The target is a protein from the fish Seriola that contains the C-terminal domain of translation elongation factor IF5A; the sequence used may be just one domain. Its site is a set of strands and adjoining loops, where hydrophobic side chains lie among polar and charged ones.

Target sequence: LCSDGIKRNNENELSSFHVIGICDGFLVLMDGKGETREDLKLPDGDLGKDIEKKLASGEEFLVTVIKAIDEEHITLIKSTSFQ

Starting binder, an antibody Fv: VH: DVQLQESGPSLVKPSQTLSLTCSVTGDSSSFLIWSWIRKFPGNRLEYMGYVYLRGGTAYNPSLKSRISITRDTSKNQYYLDLNSVTTEDTATYYCANEFGEYWGQGTLVTVSA VL: DIVLTQSPATLSVTPGNSVSLSCRASQSVGVMVHWYQQKSHESPRLLIKAASMLNSGIPSRFSGSGSGTDFTLSINSVETEDFGMYFCQQDFSDISTFGGGTKLEIK

Folding the sequences together gives this model.
Amino acid sequence: LCSDGIKRNNENELSSFHVIGICDGFLVLMDGKGETREDLKLPDGDLGKDIEKKLASGEEFLVTVIKAIDEEHITLIKSTSFQ
Amino acid sequence: DVQLQESGPSLVKPSQTLSLTCSVTGDSSSFLIWSWIRKFPGNRLEYMGYVYLRGGTAYNPSLKSRISITRDTSKNQYYLDLNSVTTEDTATYYCANEFGEYWGQGTLVTVSA
Amino acid sequence: DIVLTQSPATLSVTPGNSVSLSCRASQSVGVMVHWYQQKSHESPRLLIKAASMLNSGIPSRFSGSGSGTDFTLSINSVETEDFGMYFCQQDFSDISTFGGGTKLEIK
């Protein structure tokens, strides 16, 4: 049996990722090490529309991902443009 | 494990620029945003702004003409400059990662003639 | 600005009893409220993130709940080490804000 069960109280996470694209309805997310993931869907509704708008405009931005048990959700966007 | 440490002068005269450094050690490569927060006498906390690892910033509107947050990723250091200080800027200054899991020890900066 | 109002300002409790601390936001912040403990001469210590997620290393007697505008930090069976200041922070807007704090003191 895997050790994942022993550490389940540490599976909840709050993380940020740079959004660099959308591929087949999935976000292309990059972490601080430059590693990418493509396993999260573009959110429905206004959040997804805002992500598409920011990507289309070329704006640099981050999304916050909440991981709770084996589910991950995008919760908010942070603009990282220079001021 | 990640550690943050603020450094800089403890006393600054009015009208001068307050300059602080946040030095980050340990495995911090997954963090994208580094924040500056200050605590005034009387236990009021104020979020000052942040810098994104790739250089973008966001600043508290109350400070926007006076604040600059920059970074040197090769040194893993993040800098706060606050211009034209007054005695109202006397506070303990902290750096922290985006979600506040790690904070520096804080540095008290007194602005006095 | 999103204003966070913490109540009560001071809460006196006998060790062993349980308490709840309130944080109310002036507009919806979803679940993006974090809770901190700060003792004298120390940096803030993150207890709860995103309303209800217990931070690593924090005793399970701490818990959080709420969404939208009303948030609660609960401490089950307060211990003597728990006395100090408690702050909520909203992280919904690009520039976050903190509540005014609740002082937890021995009764």
């Amino acid at each position: 049996l895997c050790s994942d069960g022993i550490k389940r109280n540490n599976e909840n996470e709050l993380s940020s990722f740079h959004v660099i694209g959308i591929c087949d309805g999935f976000l292309v997310l990059m972490d601080g090490k430059g590693e990418t993931r493509e396993d999260l869907k573009l959110p429905d509704g206004d959040l997804g529309k805002d992500i598409e708008k920011k990507l289309a405009s070329g704006e640099e931005f981050l999304v916050t991902v909440i991981k709770a048990i084996d589910e991950e959700h995008i919760t908010l966007i942070k603009s990282t443009s220079f001021q | 494990d990640v550690q943050l440490q603020e450094s800089g002068p403890s006393l600054v005269k009015p009208s001068q620029t307050l300059s602080l450094t946040c030095s980050v050690t340990g495995d911090s490569s997954s963090f994208l945003i580094w924040s500056w927060i200050r605590k005034f006498p009387g236990n009021r906390l104020e979020y000052m702004g942040y810098v994104y690892l790739r250089g973008g910033t966001a600043y508290n509107p109350s400070l926007k003409s006076r604040i600059s947050i920059t970074r040197d990723t090769s040194k893993n250091q993040y800098y706060l400059d606050l211009n034209s200080v007054t005695t109202e800027d006397t506070a303990t200054y902290y750096c922290a990662n985006e979600f506040g899991e790690y904070w520096g020890q804080g540095t008290l900066v007194t602005v006095s003639a | 600005d999103i204003v966070l109002t913490q109540s009560p300002a001071t809460l006196s409790v006998t060790p062993g009893n349980s308490v709840s601390l309130s944080c109310r936001a002036s507009q919806s912040v979803g679940v993006m409220v974090h809770w901190y403990q700060q003792k004298s001469h120390e940096s803030p210590r993150l207890l709860i993130k995103a309303a209800s997620m217990l931070n690593s290393g924090i005793p399970s007697r701490f818990s959080g709940s709420g969404s939208g505008t009303d948030f609660t930090l609960s401490i089950n069976s307060v211990e003597t080490e728990d006395f100090g200041m408690y702050f909520c922070q909203q992280d919904f807007s690009d520039i976050s804000t903190f509540g005014g704090g609740t002082k937890l003191e021995i009764k």

Binder residues carry HC or LC, for heavy or light chain, and unprefixed residues are the target's. Numbering is sequential along each chain. Every structure here is modelled, and every binding outcome is a prediction drawn from the model, not a measurement. Each step applies swaps to the incumbent, the best design so far.

The first step is HC Y50W in CDR-H2, where the tyrosine hydrogen-bonds to the backbone of S79. The variant's predicted grip on the target tightens, and it becomes the incumbent. Tryptophan gives up the bond and rests against K78 and T80, so its broader ring probably repays the loss through packing.

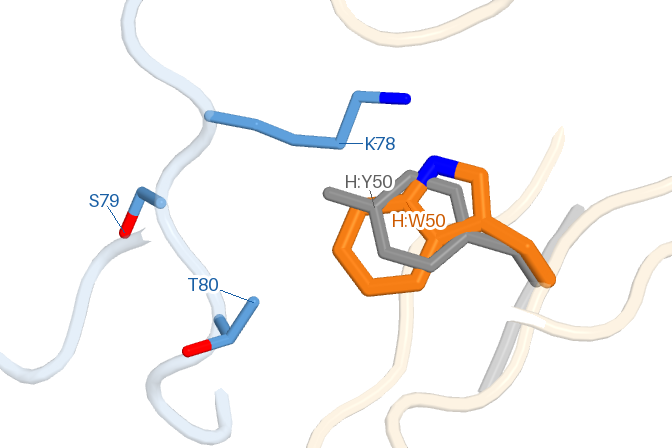
HC Y50W, with the old side chain gray, the new one orange, and target residues K78, S79 and T80 blue. In every panel, a dashed line is a polar contact in that particular model; some don't hold up in repeat predictions, and the text doesn't count them.

In the same loop, HC R54M replaces an arginine that forms a salt bridge with E60. Predicted binding is essentially unchanged, and the incumbent stays. Methionine only grazes H18, E60 and F82, which suggests that the bridge is worth little here.

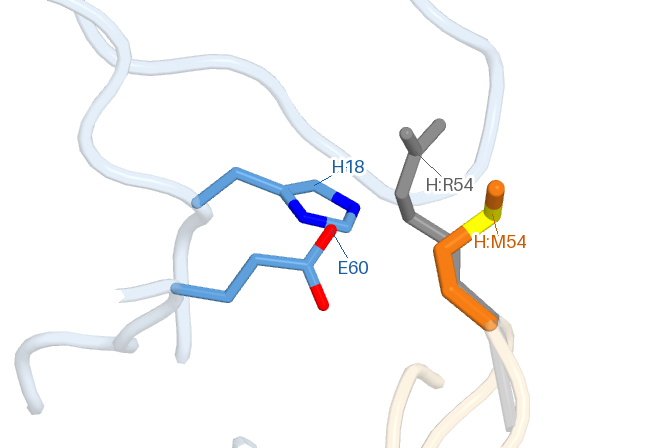
HC R54M beside H18 and E60.

Two CDR-H1 swaps come together, HC F31R and HC L32V. The phenylalanine has no lasting contact, while the leucine lies against S16, F17, G32 and L62. The pair is predicted to enhance affinity and is kept. Arginine bridges to E13, valine retains S16, and HC R54 now reaches M30 and the D31 backbone. These gains may outweigh the lost contacts, though neither swap can be credited alone.

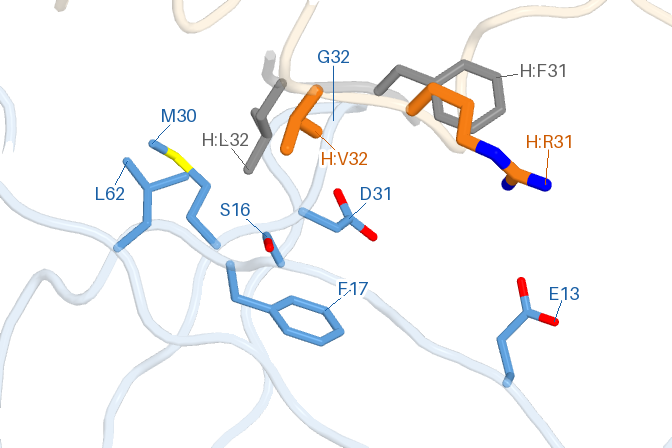
HC F31R and HC L32V with E13, S16, F17, G32 and L62.

HC W50Y and HC Y52D replace a tryptophan lying along K78, S79 and T80 and a tyrosine that hydrogen-bonds to H18 and touches L62 and F82. Relative to the incumbent, the modelled association weakens, and both are dropped. HC Y50 keeps only T80, while HC D52 touches H18 and sits near the like-charged E60. Reduced packing and repulsion are plausible causes.

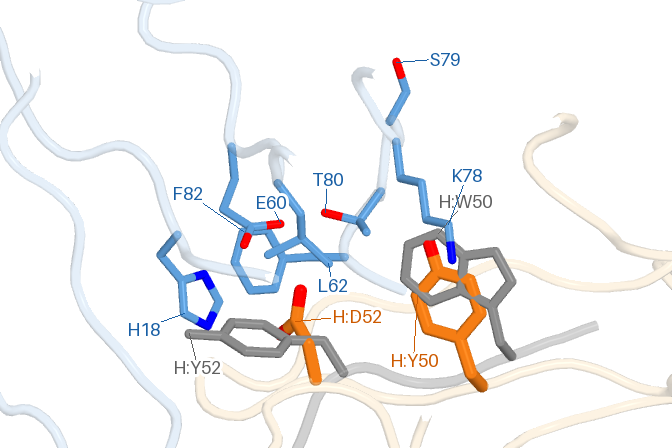
HC W50Y and HC Y52D with H18, E60, L62, K78 and T80.

HC R54M returns, now removing an arginine that rests on M30 and hydrogen-bonds to the backbones of D31 and G32. Once it is introduced, the predicted interaction weakens, so arginine stays. Methionine merely brushes F82 and cannot donate those bonds. The same swap seems to cost more because the arginine's role has changed.

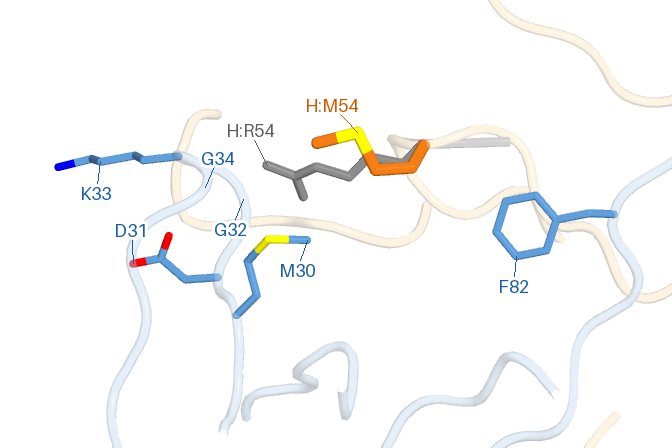
HC R54M near M30, D31, G32 and F82.

The next step combines HC R31Y, HC G56S and LC S56T. The arginine pairs with E13, the glycine skims T80, S81 and F82, and the serine has no stable contact. Grafting these onto the incumbent leaves its computed grip about the same, and none is kept. The E13 bridge disappears, but HC S56 bonds to E60 and touches T80, while LC T56 remains uninvolved. Gains and losses may cancel.

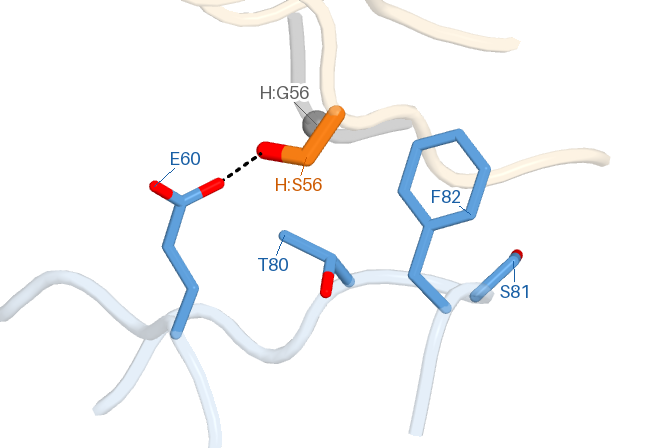
HC G56S with E60, T80, S81 and F82.

HC Y52D is paired with LC H34W, replacing the tyrosine against H18, L62 and F82 and a CDR-L1 histidine that scarcely reaches L14. The predicted grip loosens sharply, and the incumbent stands. Tryptophan settles on L14, but aspartate retains only H18 packing, and HC R54 loses its bonds to the target backbone. Either the lost ring or the added bulk could be responsible.

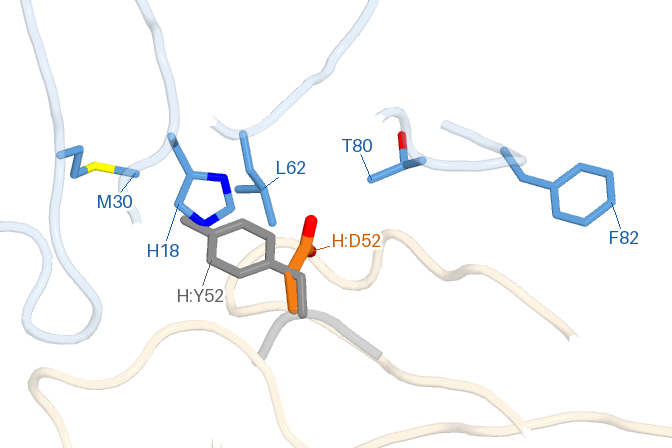
HC Y52D with H18, L62 and F82.

In CDR-L3, LC D91N and LC F92Y alter an aspartate paired with K78 and a phenylalanine just touching L76. In the model, binding is impaired, and the pair is discarded. Tyrosine makes the same faint contact, while asparagine only skims L76 and K78. Losing the charge opposite K78 is the likelier cause.

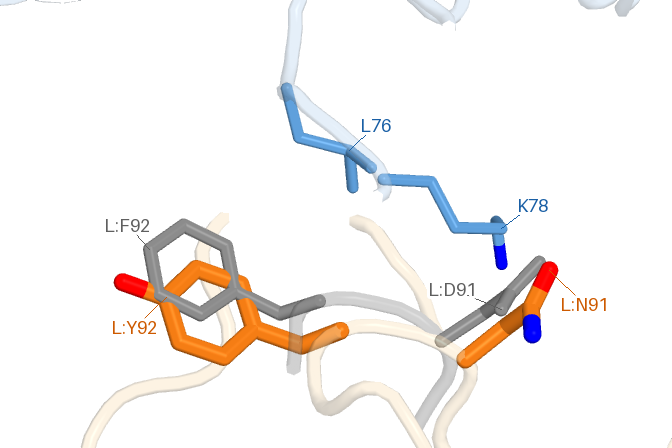
LC D91N and LC F92Y beside L76 and K78.

HC R54H, HC G56Y and LC A50I change the arginine at M30, D31 and G32, the glycine near T80, and a CDR-L2 alanine against L14. The variant is predicted to lower affinity greatly and is set aside. Tyrosine covers E60, T80 and F82, and isoleucine adds I66, but histidine keeps none of the arginine's contacts. Some packing on S16, K78 and L14 also goes, perhaps because the larger side chains displace their neighbours.

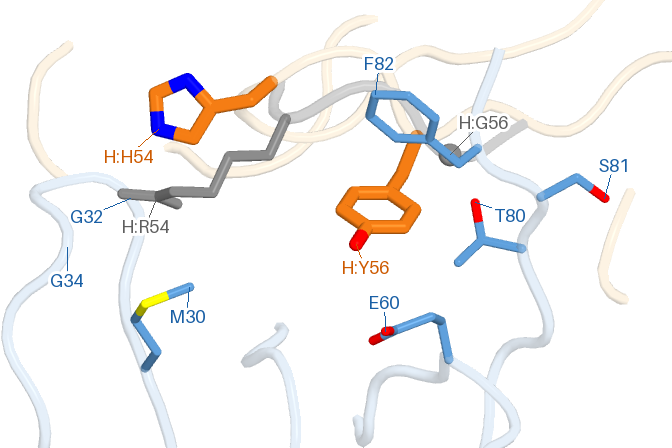
HC R54H and HC G56Y with M30, G32, E60, T80 and F82.

HC V32L, HC Y52D and HC L53P replace the valine on S16, the tyrosine bonded to H18, and a leucine grazing G32. Against the incumbent, the computed association weakens, and nothing carries forward. HC L32 spreads across more of the target and proline meets G32, yet aspartate lacks the L62 and F82 contacts, and HC R54 leaves M30 and D31. The added packing apparently fails to compensate.

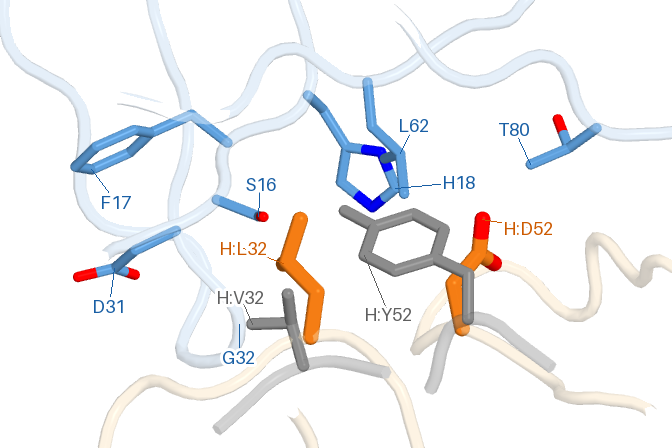
HC V32L and HC Y52D with S16, F17, H18, D31, G32 and L62.

HC S30G removes a CDR-H1 side chain with no persistent target contact. With glycine in place, the predicted interaction weakens, and serine is retained. Glycine forms a backbone-to-backbone hydrogen bond with G32, while HC R54 loses its bonds to D31 and G32. The two binder loops may be competing for one stretch of target backbone.

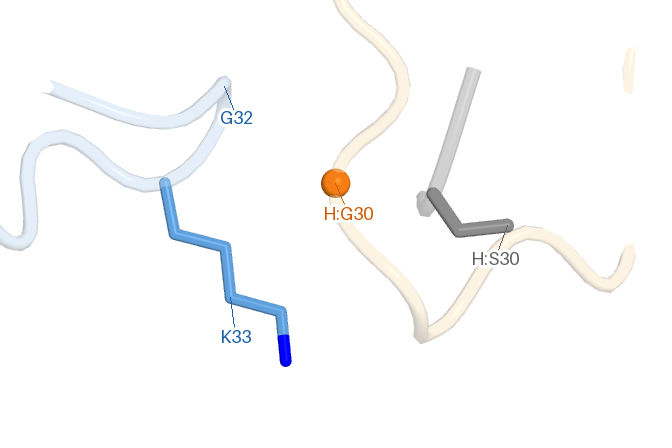
HC S30G beside G32 and K33.

HC E98I and LC K49M replace a CDR-H3 glutamate that bonds to S16 and bridges to K78, and a framework lysine lightly touching E13 and L14. Grafting them onto the incumbent loosens its modelled grip, so neither is kept. Methionine lies against L14, but isoleucine hardly meets S16 or K78. The loss probably reflects polar partners left facing a hydrocarbon.

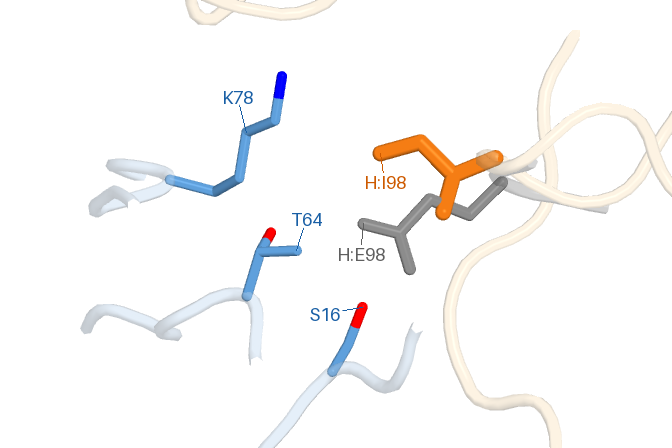
HC E98I with S16, T64 and K78.

HC S30G and HC Y52D now come with LC D94S. The serine lacks a steady partner, the tyrosine engages H18, L62 and F82, and the CDR-L3 aspartate bonds to the S79 backbone. The predicted grip tightens, and all three enter the incumbent. HC G30 bonds to G32, HC S28 to K33 and HC S29 to N12, while LC S94 only brushes S79. HC D52 touches L62 as well as H18, unlike in its earlier appearances. Two swaps from losing variants thus join a winner, perhaps because the loops settle differently together; LC D94S is never tested alone.

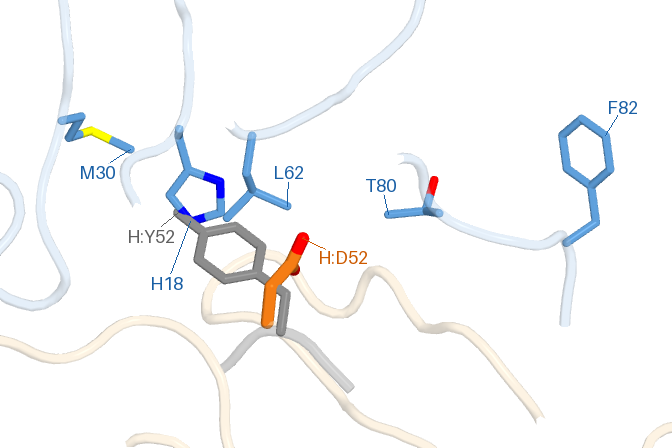
HC Y52D with H18, M30, L62, T80 and F82.

HC S29Y and HC F99Q replace the serine bonded to N12 and a CDR-H3 phenylalanine seated on L14, S15 and T64. Predicted binding is severely impaired, and the incumbent holds. Tyrosine lies against E11 and N12, glutamine keeps only L14, and LC K49 and LC A50 lose L14. Disrupted packing around that leucine is a likely cause, though the lost hydrogen bond may contribute.

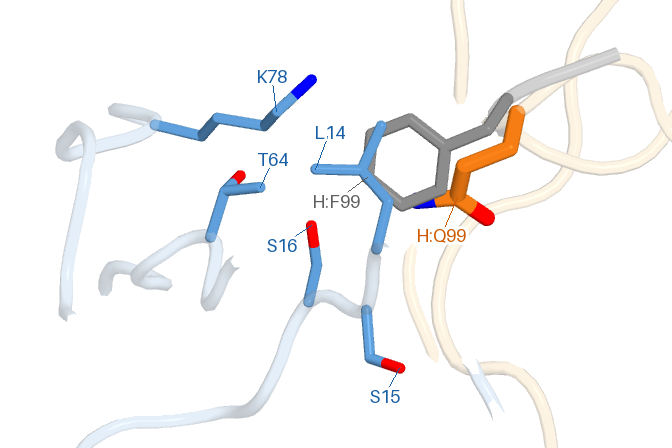
HC F99Q with L14, S15 and T64.

HC R54M is tried again, where arginine now hydrogen-bonds to H18 and lies against H18 and E60. The swap is predicted to roughly preserve affinity and is not adopted. Methionine touches both residues, suggesting that packing matters more than charge in this setting.

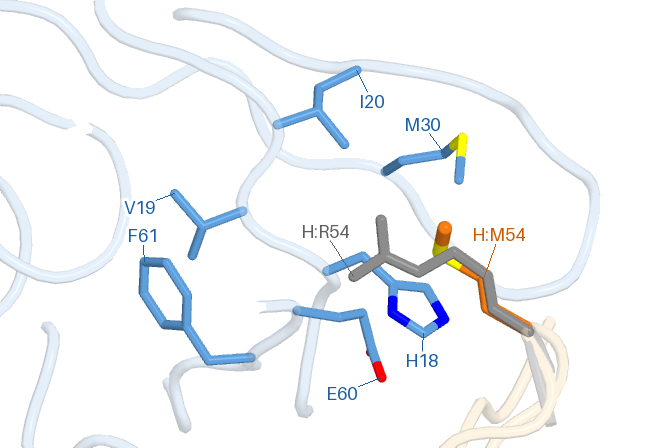
HC R54M with H18, M30 and E60.

HC L53S accompanies HC R54M, replacing a leucine on H18 and G32 along with the same arginine. Relative to the incumbent, the modelled association strengthens, and both are kept. Serine retains H18, methionine reaches M30 besides H18 and E60, and hydrogen bonds appear from HC Y59 to S81 and from LC S94 to S79. Since methionine alone is neutral, serine appears to make the difference in its company, possibly by leaving it room.

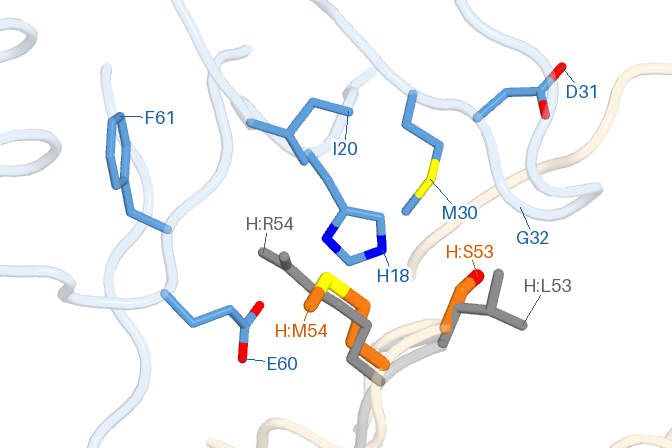
HC L53S and HC R54M with H18, M30, G32 and E60.

This variant is the best overall and is predicted to bind far better than the start. It carries HC S30G, HC F31R, HC L32V, HC Y50W, HC Y52D, HC L53S, HC R54M and LC D94S.

Final sequence: VH: DVQLQESGPSLVKPSQTLSLTCSVTGDSSGRVIWSWIRKFPGNRLEYMGWVDSMGGTAYNPSLKSRISITRDTSKNQYYLDLNSVTTEDTATYYCANEFGEYWGQGTLVTVSA VL: DIVLTQSPATLSVTPGNSVSLSCRASQSVGVMVHWYQQKSHESPRLLIKAASMLNSGIPSRFSGSGSGTDFTLSINSVETEDFGMYFCQQDFSSISTFGGGTKLEIK

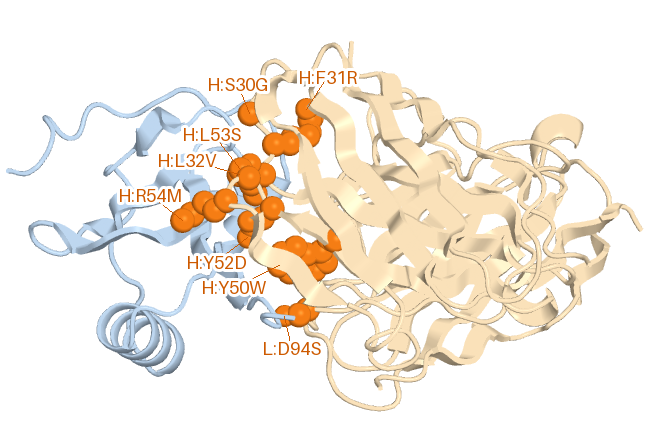
The final complex, with the target pale blue, the binder pale orange, and side chains that differ from the start as orange spheres.

The predictions favor a binder that meets K78 with two acidic side chains, HC E98 and LC D91, and supplies two aromatic ones: HC F99 over L14, S15 and T64, and HC W50 over L62, S79 and T80. Around H18 and the G32 loop, they favor a compact set of HC G30, HC V32, HC D52 and HC S53, with the flexible HC M54 reaching M30. That set depends on context: the glycine loses alone, and the aspartate, which sits near E60, succeeds only alongside the glycine and LC S94.

They disfavor variants that neutralize either partner of K78, put a polar residue at HC 99, or remove HC R54 while it bonds to the target backbone without compensating contacts. Variants with added bulk at LC 34 or LC 50 also fare poorly. Most of these cautions come from combined swaps, so each new contact is best weighed against what its neighbours lose.